# Mutants of a minibinder against fluoroacetyl-CoA thioesterase

The target is fluoroacetyl-CoA thioesterase from Bacteroidota, or possibly one domain of it.

Target sequence: MDIIHVPALPLNFEQKKIILAEDTASHYGSGLLEVFATPAMIAFMEKTCYEGIAHYLAPGYSSVGTKVHVEHLRAIRVGVKIHCEARLNTIDGKKLFFEVRVFDHQGVIGQGTHTRYIIDIEKFMLKL

Starting binder sequence: DDGYRVEYRFDEKEKTWIFYGRKGDYLIIVRMYLKNGSPTMTAYAEYGFNYKLFELIERIFLEIIASQ

Backbone model:
Amino acid sequence: MDIIHVPALPLNFEQKKIILAEDTASHYGSGLLEVFATPAMIAFMEKTCYEGIAHYLAPGYSSVGTKVHVEHLRAIRVGVKIHCEARLNTIDGKKLFFEVRVFDHQGVIGQGTHTRYIIDIEKFMLKL
Amino acid sequence: DDGYRVEYRFDEKEKTWIFYGRKGDYLIIVRMYLKNGSPTMTAYAEYGFNYKLFELIERIFLEIIASQ
Repeated sequence: MDIIHVPALPLNFEQKKIILAEDTASHYGSGLLEVFATPAMIAFMEKTCYEGIAHYLAPGYSSVGTKVHVEHLRAIRVGVKIHCEARLNTIDGKKLFFEVRVFDHQGVIGQGTHTRYIIDIEKFMLKL
Repeated sequence: DDGYRVEYRFDEKEKTWIFYGRKGDYLIIVRMYLKNGSPTMTAYAEYGFNYKLFELIERIFLEIIASQ
């Protein structure tokens, strides 16, 4: 039974968003500045990966994040439009290996790698 | 919450704050430093990214720099 079916690798996903007040360091309680918070950037990266790959998983399956290794390189303000690109390079059994980067019109804001693991939703929830 | 543990140190050679955070199986290592004069950080997480643990690390860092 195939739990994932992709046409070819690598497979790219992208999402766009505008930085809102709830995305800022001051909102997350991690600073006083109205700038894009690192946890919000990581969440945006994970969301791009999660939602992208969901279309290729068999019914009843999802993915959970296991590893994150990223750098946050540049501060940016509320109102800036940002893009996340997630590139699925390798599938090894149930492991999904992504490269991720977030950028605006001026360049890279943050980048790195992310690993997700395919899970059977019902079985995963029973183990909680 | 009980079970959150954060240790940290300053690496004098690299001019870098290094945080080691744990909660159950979650592990986060955060490095904070200047790259060409710009504040930069790296985050490494195993067994899932625990956002609450990361936020705790950032709060501790802010308290450290505010006390200097």

Every structure and every effect on binding described here comes from computation, and none has been measured.

1. The first mutant has phenylalanine in place of Glu55, a residue of the binder's helix that rests against target Tyr28. It ranks worse than the starting design, which remains the template, the best design so far and the basis of the next mutant. The model cannot place the mutant on the target with confidence, so no contacts explain the loss.

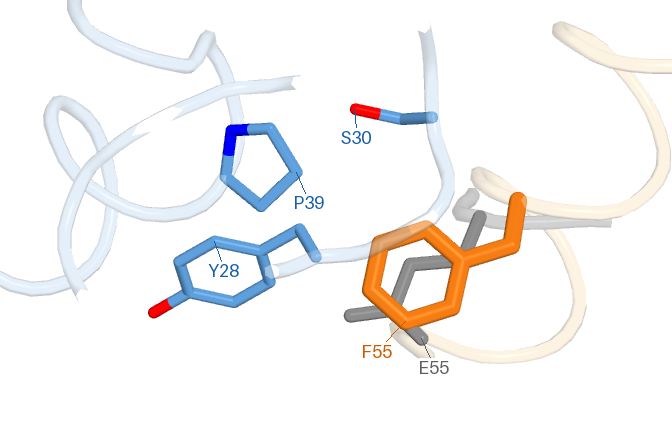
Phenylalanine (orange) in place of binder Glu55 (gray), with target Tyr28, Ser30 and Pro39 in blue. Only one of the repeated predictions is pictured each time, with dashes for its possible hydrogen bonds; the text follows the consensus of the predictions, so the two can differ.

2. This mutant has phenylalanine in place of Tyr51, also in the binder's helix. The tyrosine lies against Pro39, Ile42 and Ala43 of a target helix, and forms hydrogen bonds with target Glu46 and the backbone of target Ala43. The mutant is predicted to bind more weakly, and no reliable complex emerges. Since only the hydroxyl group is removed, its hydrogen bonds probably help anchor the binder.

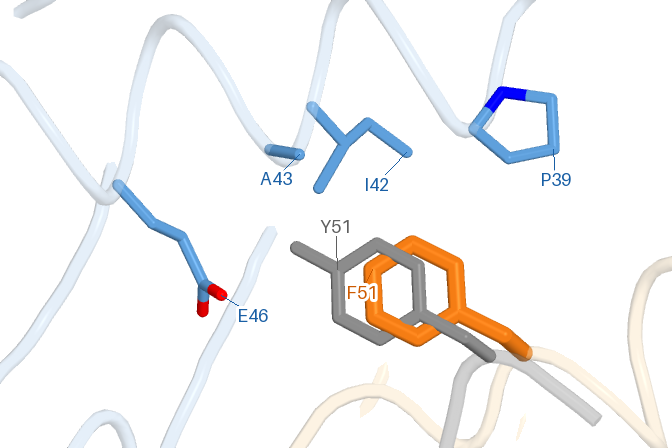
Phenylalanine in place of binder Tyr51, beside target Pro39, Ile42, Ala43 and Glu46.

3. Tryptophan in place of Tyr51 offers a larger ring system to the same stretch of target helix. By the model, this mutant is less likely to bind, and its position on the target is uncertain. Tryptophan can donate a hydrogen bond, but its bulk and geometry presumably keep it from reproducing those of tyrosine.

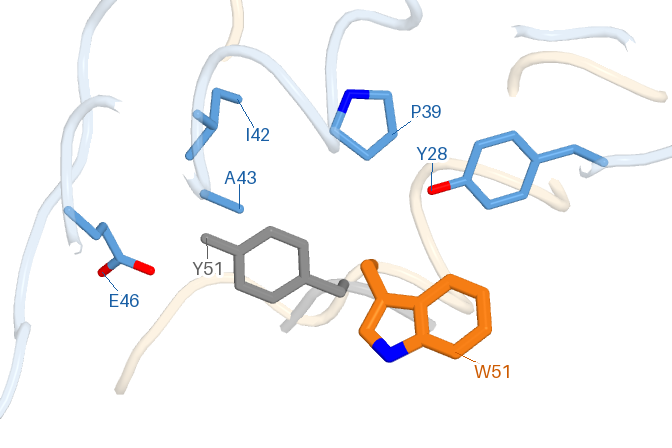
Tryptophan in place of binder Tyr51, with target Tyr28, Pro39, Ile42, Ala43 and Glu46.

4. Serine in place of Tyr51 keeps a hydroxyl group while removing the ring that covers target Pro39, Ile42 and Ala43. The mutant ranks worse and yields no dependable bound structure. Serine is probably too short either to fill the space or to reach the tyrosine's hydrogen-bond partners.

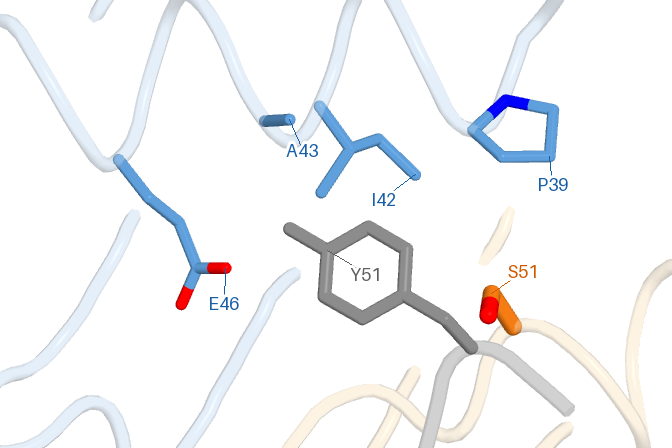
Serine in place of binder Tyr51, near target Pro39, Ile42, Ala43 and Glu46.

5. The loop after the binder's fourth strand receives phenylalanine in place of Tyr47, whose backbone forms a hydrogen bond with that of target Thr66. The ranking is about the same, and the template is kept. The backbone bond persists, and binder Glu46 gains a contact with target Lys67. This tyrosine's hydroxyl appears dispensable, as suits a residue that meets the target through its main chain.

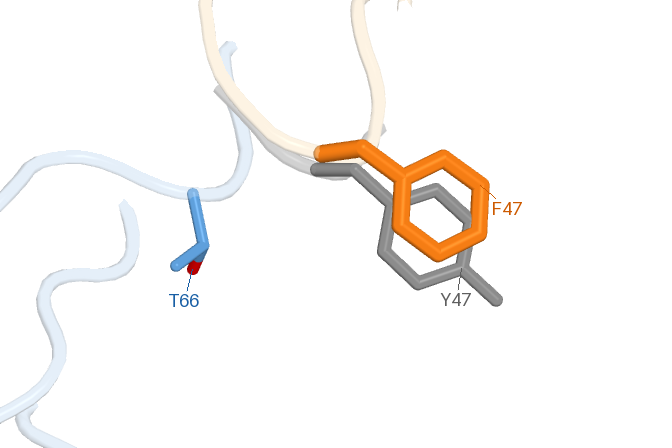
Phenylalanine in place of binder Tyr47, next to target Thr66.

6. Serine in place of Gln68 alters the binder's C-terminal residue, which has no persistent contact with the target. Predicted binding is essentially unchanged, and the mutation is set aside. Serine finds no lasting partner either, which likely explains why exchanging one polar side chain for another matters little here.

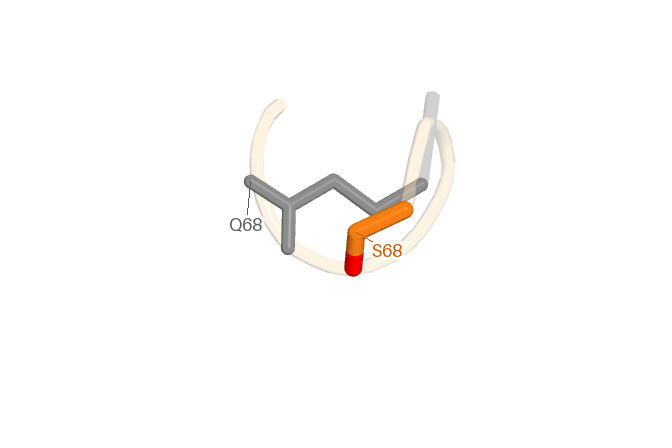
Serine in place of binder Gln68, with no target residue near enough to show.

7. Glycine in place of Arg59 removes a side chain of the binder's helix that only grazes Gly29 in a target loop. The mutant ranks about level with the template and is not carried forward. Glycine has no regular contact with the target, while binder Glu46 comes against target Lys67. The arginine seems to contribute little in this arrangement.

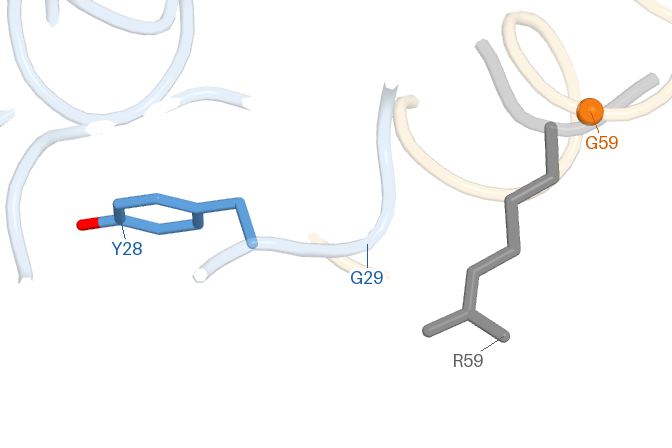
Glycine in place of binder Arg59, with target Tyr28 and Gly29.

8. Here the binder has threonine in place of Gly48, a loop residue joined by a backbone hydrogen bond to target Thr66. The mutant is predicted to bind far more weakly, and the model settles on no trustworthy placement. Glycine permits backbone angles and close approaches that are difficult for a β-branched residue, and the loop may need that freedom to meet the target strand.

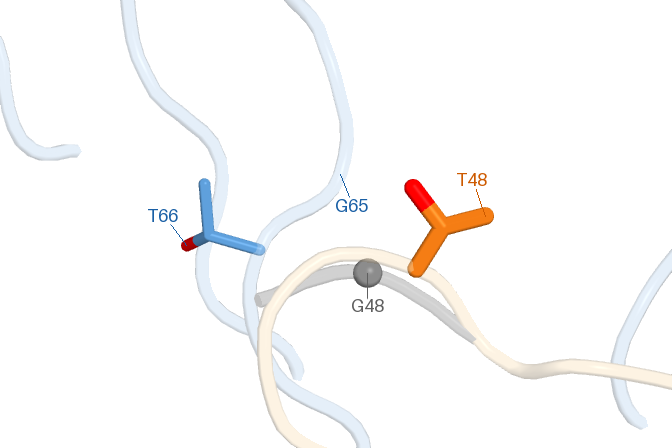
Threonine in place of binder Gly48, beside target Gly65 and Thr66.

9. Lysine in place of Ala43 changes the binder's fourth strand where its backbone pairs with that of target Val70. This mutant ranks far worse. There is no convincing complex to inspect, but a long, charged side chain plausibly lacks room in largely nonpolar surroundings and disturbs the pairing of the strands.

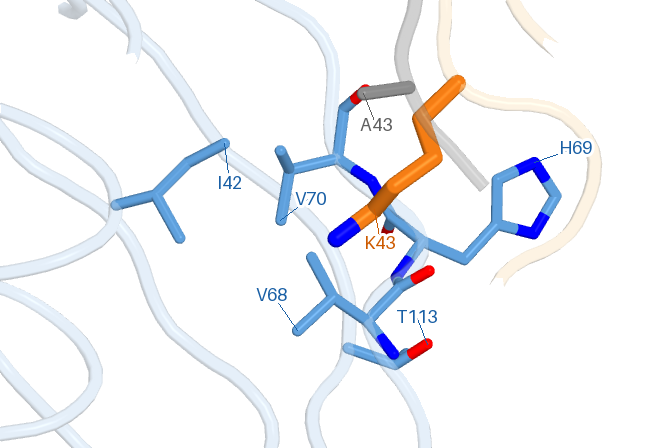
Lysine in place of binder Ala43, with the mutant laid onto the template's pose among target Ile42, Val68, His69, Val70 and Thr113.

10. Aspartate in place of Tyr47 puts a short, acidic side chain on the binder loop residue that shares a backbone hydrogen bond with target Thr66. The mutant ranks better and becomes the template. Asp47 only brushes Thr66, while binder Glu46 gains a backbone hydrogen bond with target Lys67. Since phenylalanine here makes little difference, the benefit may come from exchanging the ring for a residue well suited to turns, which lets the loop settle differently.

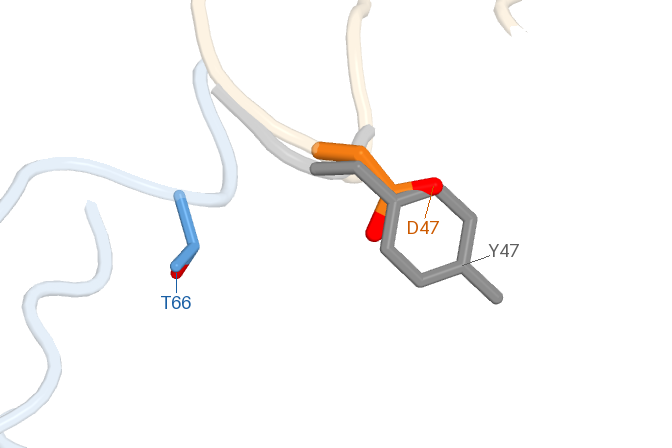
Aspartate in place of binder Tyr47, next to target Thr66.

11. The adjacent position takes serine in place of binder Glu46, the residue now bonded through its backbone to target Lys67. This mutant is predicted to bind more tightly and is adopted as the template. Ser46 makes only glancing contact with target Thr66, but the whole binder shifts. Binder Pro39 takes over from Met41 the backbone hydrogen bond with target His72, and binder Thr40 replaces Thr42 against target Glu71. Binder Ser38 reaches target Leu73, and Met41 leaves target Thr38. The pattern suggests that the strand slides by two residues, a step that keeps its side chains pointing to the same faces of the sheet. Serine probably helps by allowing this alignment more than through any contact of its own.

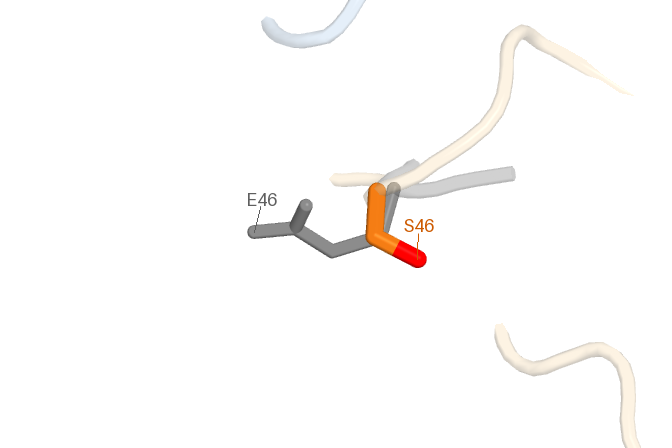
Serine in place of binder Glu46, with the previous binder laid onto the new pose and no target residue close enough to draw.

12. The new template receives arginine in place of Tyr51, whose ring still lies on target Pro39, Ile42 and Ala43, with hydrogen bonds to target Glu46 and the Ala43 backbone. The model finds the mutant far less likely to bind and cannot dock it reliably. Arginine could in principle pair with the glutamate, but a flexible, charged chain seems a poor substitute for a rigid ring tipped with a hydroxyl.

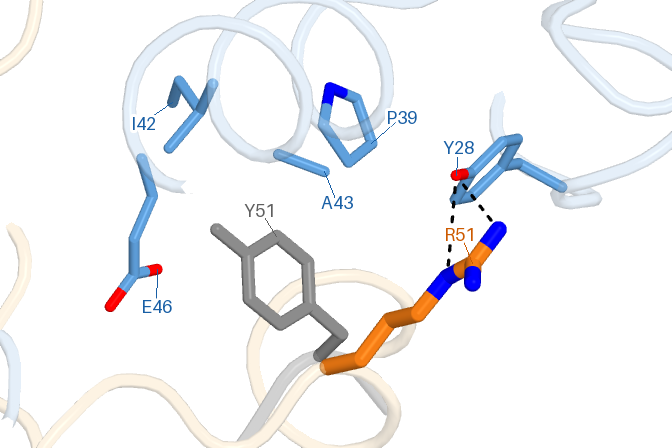
Arginine in place of binder Tyr51, with target Tyr28, Pro39, Ile42, Ala43 and Glu46.

13. Phenylalanine in place of Glu55 recurs, now in a template where the glutamate touches target Tyr28 and Pro39. The mutant ranks better, and the mutation is carried forward. The ring lies against target Tyr28, Ala37, Pro39 and Ala40, while binder Met41 trades a contact with target Ile42 for one with target Thr38. This largely nonpolar patch should suit an aromatic ring better than a carboxylate. Because the same mutation ranks worse in the starting design, its benefit probably depends on the altered loop and the binder's shifted position.

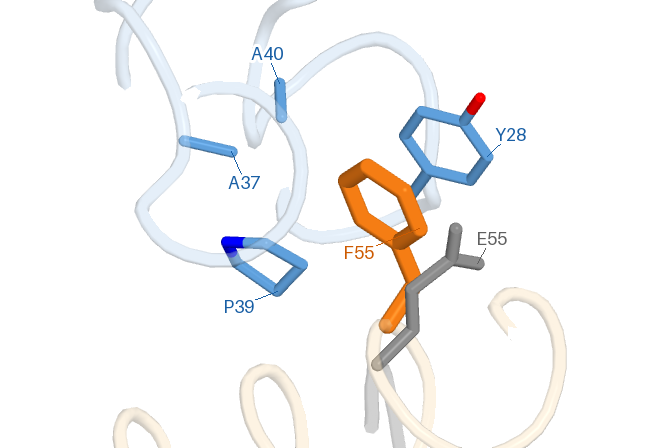
Phenylalanine in place of binder Glu55, with target Tyr28, Ala37, Pro39 and Ala40.

14. Serine in place of Ala45 adds a hydroxyl to the binder's fourth strand, at a residue now paired with the backbone of target Thr66. The mutant is about as likely to bind as the template, by the model, and alanine stays. The backbone bond survives, although binder Asp47 loses a contact with target Phe124. Either small side chain appears compatible with the pairing.

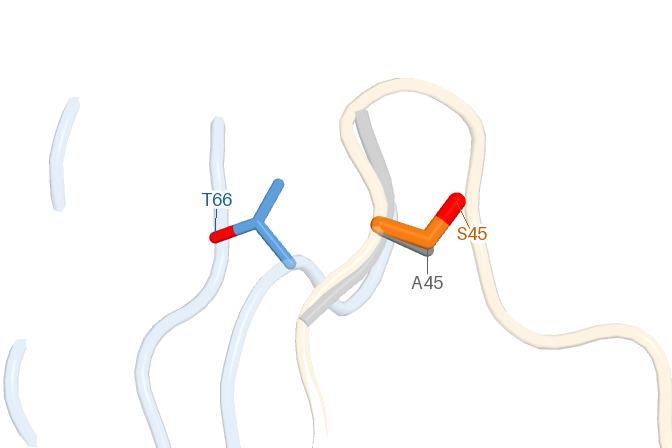
Serine in place of binder Ala45, beside target Thr66.

15. Glutamate in place of Ser46 restores the binder's original residue at a position that lightly touches target Val64 and Thr66. Weaker binding is predicted, so serine is retained. The glutamate scarcely meets Thr66, binder Tyr44 loses its contact with target Lys67, and binder Tyr51 loses its hydrogen bond to the backbone of target Ala43. The longer, charged side chain seems to act indirectly, by unsettling contacts on both sides of the loop.

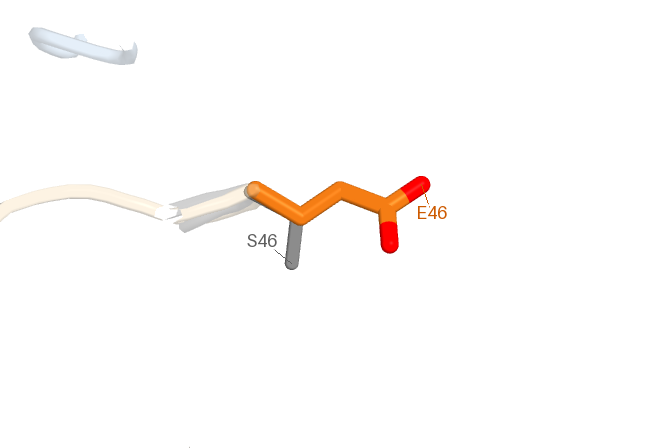
Glutamate in place of binder Ser46, with no target residue close enough to appear.

16. Valine in place of Thr40 exchanges a hydroxyl for a methyl group where the binder's fourth strand leans on target Glu71. The mutant ranks better and becomes the template. Valine touches the same glutamate, so the contacts do not account for the gain. Its strong preference for β-strands may steady this segment.

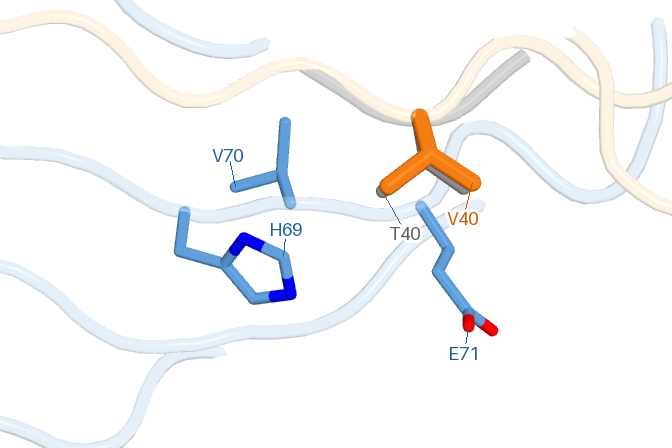
Valine in place of binder Thr40, near target His69, Val70 and Glu71.

The best design overall is mutant 16, which combines Val40, Ser46, Asp47 and Phe55. It ranks far better than the starting design, and its interface is predicted with confidence.

Final binder sequence: DDGYRVEYRFDEKEKTWIFYGRKGDYLIIVRMYLKNGSPVMTAYASDGFNYKLFFLIERIFLEIIASQ

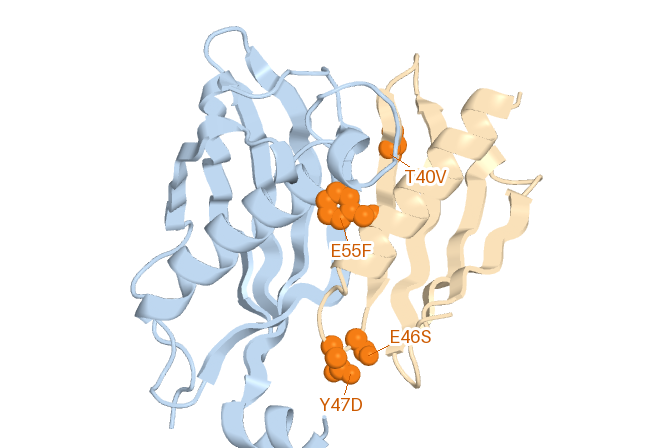
The whole final complex, with the target in pale blue, the binder in pale orange and the side chains that differ from the start as orange spheres.

Against this target, the predictions favor a binder that pairs a strand with the target's strand and lays a helix over the neighboring helical surface. Binder Pro39, Met41, Ala43, Ala45 and Gly48 form backbone hydrogen bonds with target His72, Val70, Val68, Thr66 and Gly65, respectively. Side chains add to this seam: binder Lys35 forms a salt bridge with target Glu71, and binder Phe49 lies across the target strand. Along this part of the binder, the favored residues are valine at 40, alanine at 43, a small residue at 45, and short polar serine and aspartate at 46 and 47, followed by glycine.

In the binder's helix, the model prefers tyrosine at 51 to every replacement tried, probably because it both covers the target helix and reaches target Glu46. With Ser46 and Asp47 present, it also favors phenylalanine at 55, against the patch around target Tyr28 and Pro39. The predictions weigh against a long, charged side chain at binder position 43 or 46, a branched one at 48, and the loss of either the ring or the hydroxyl at 51.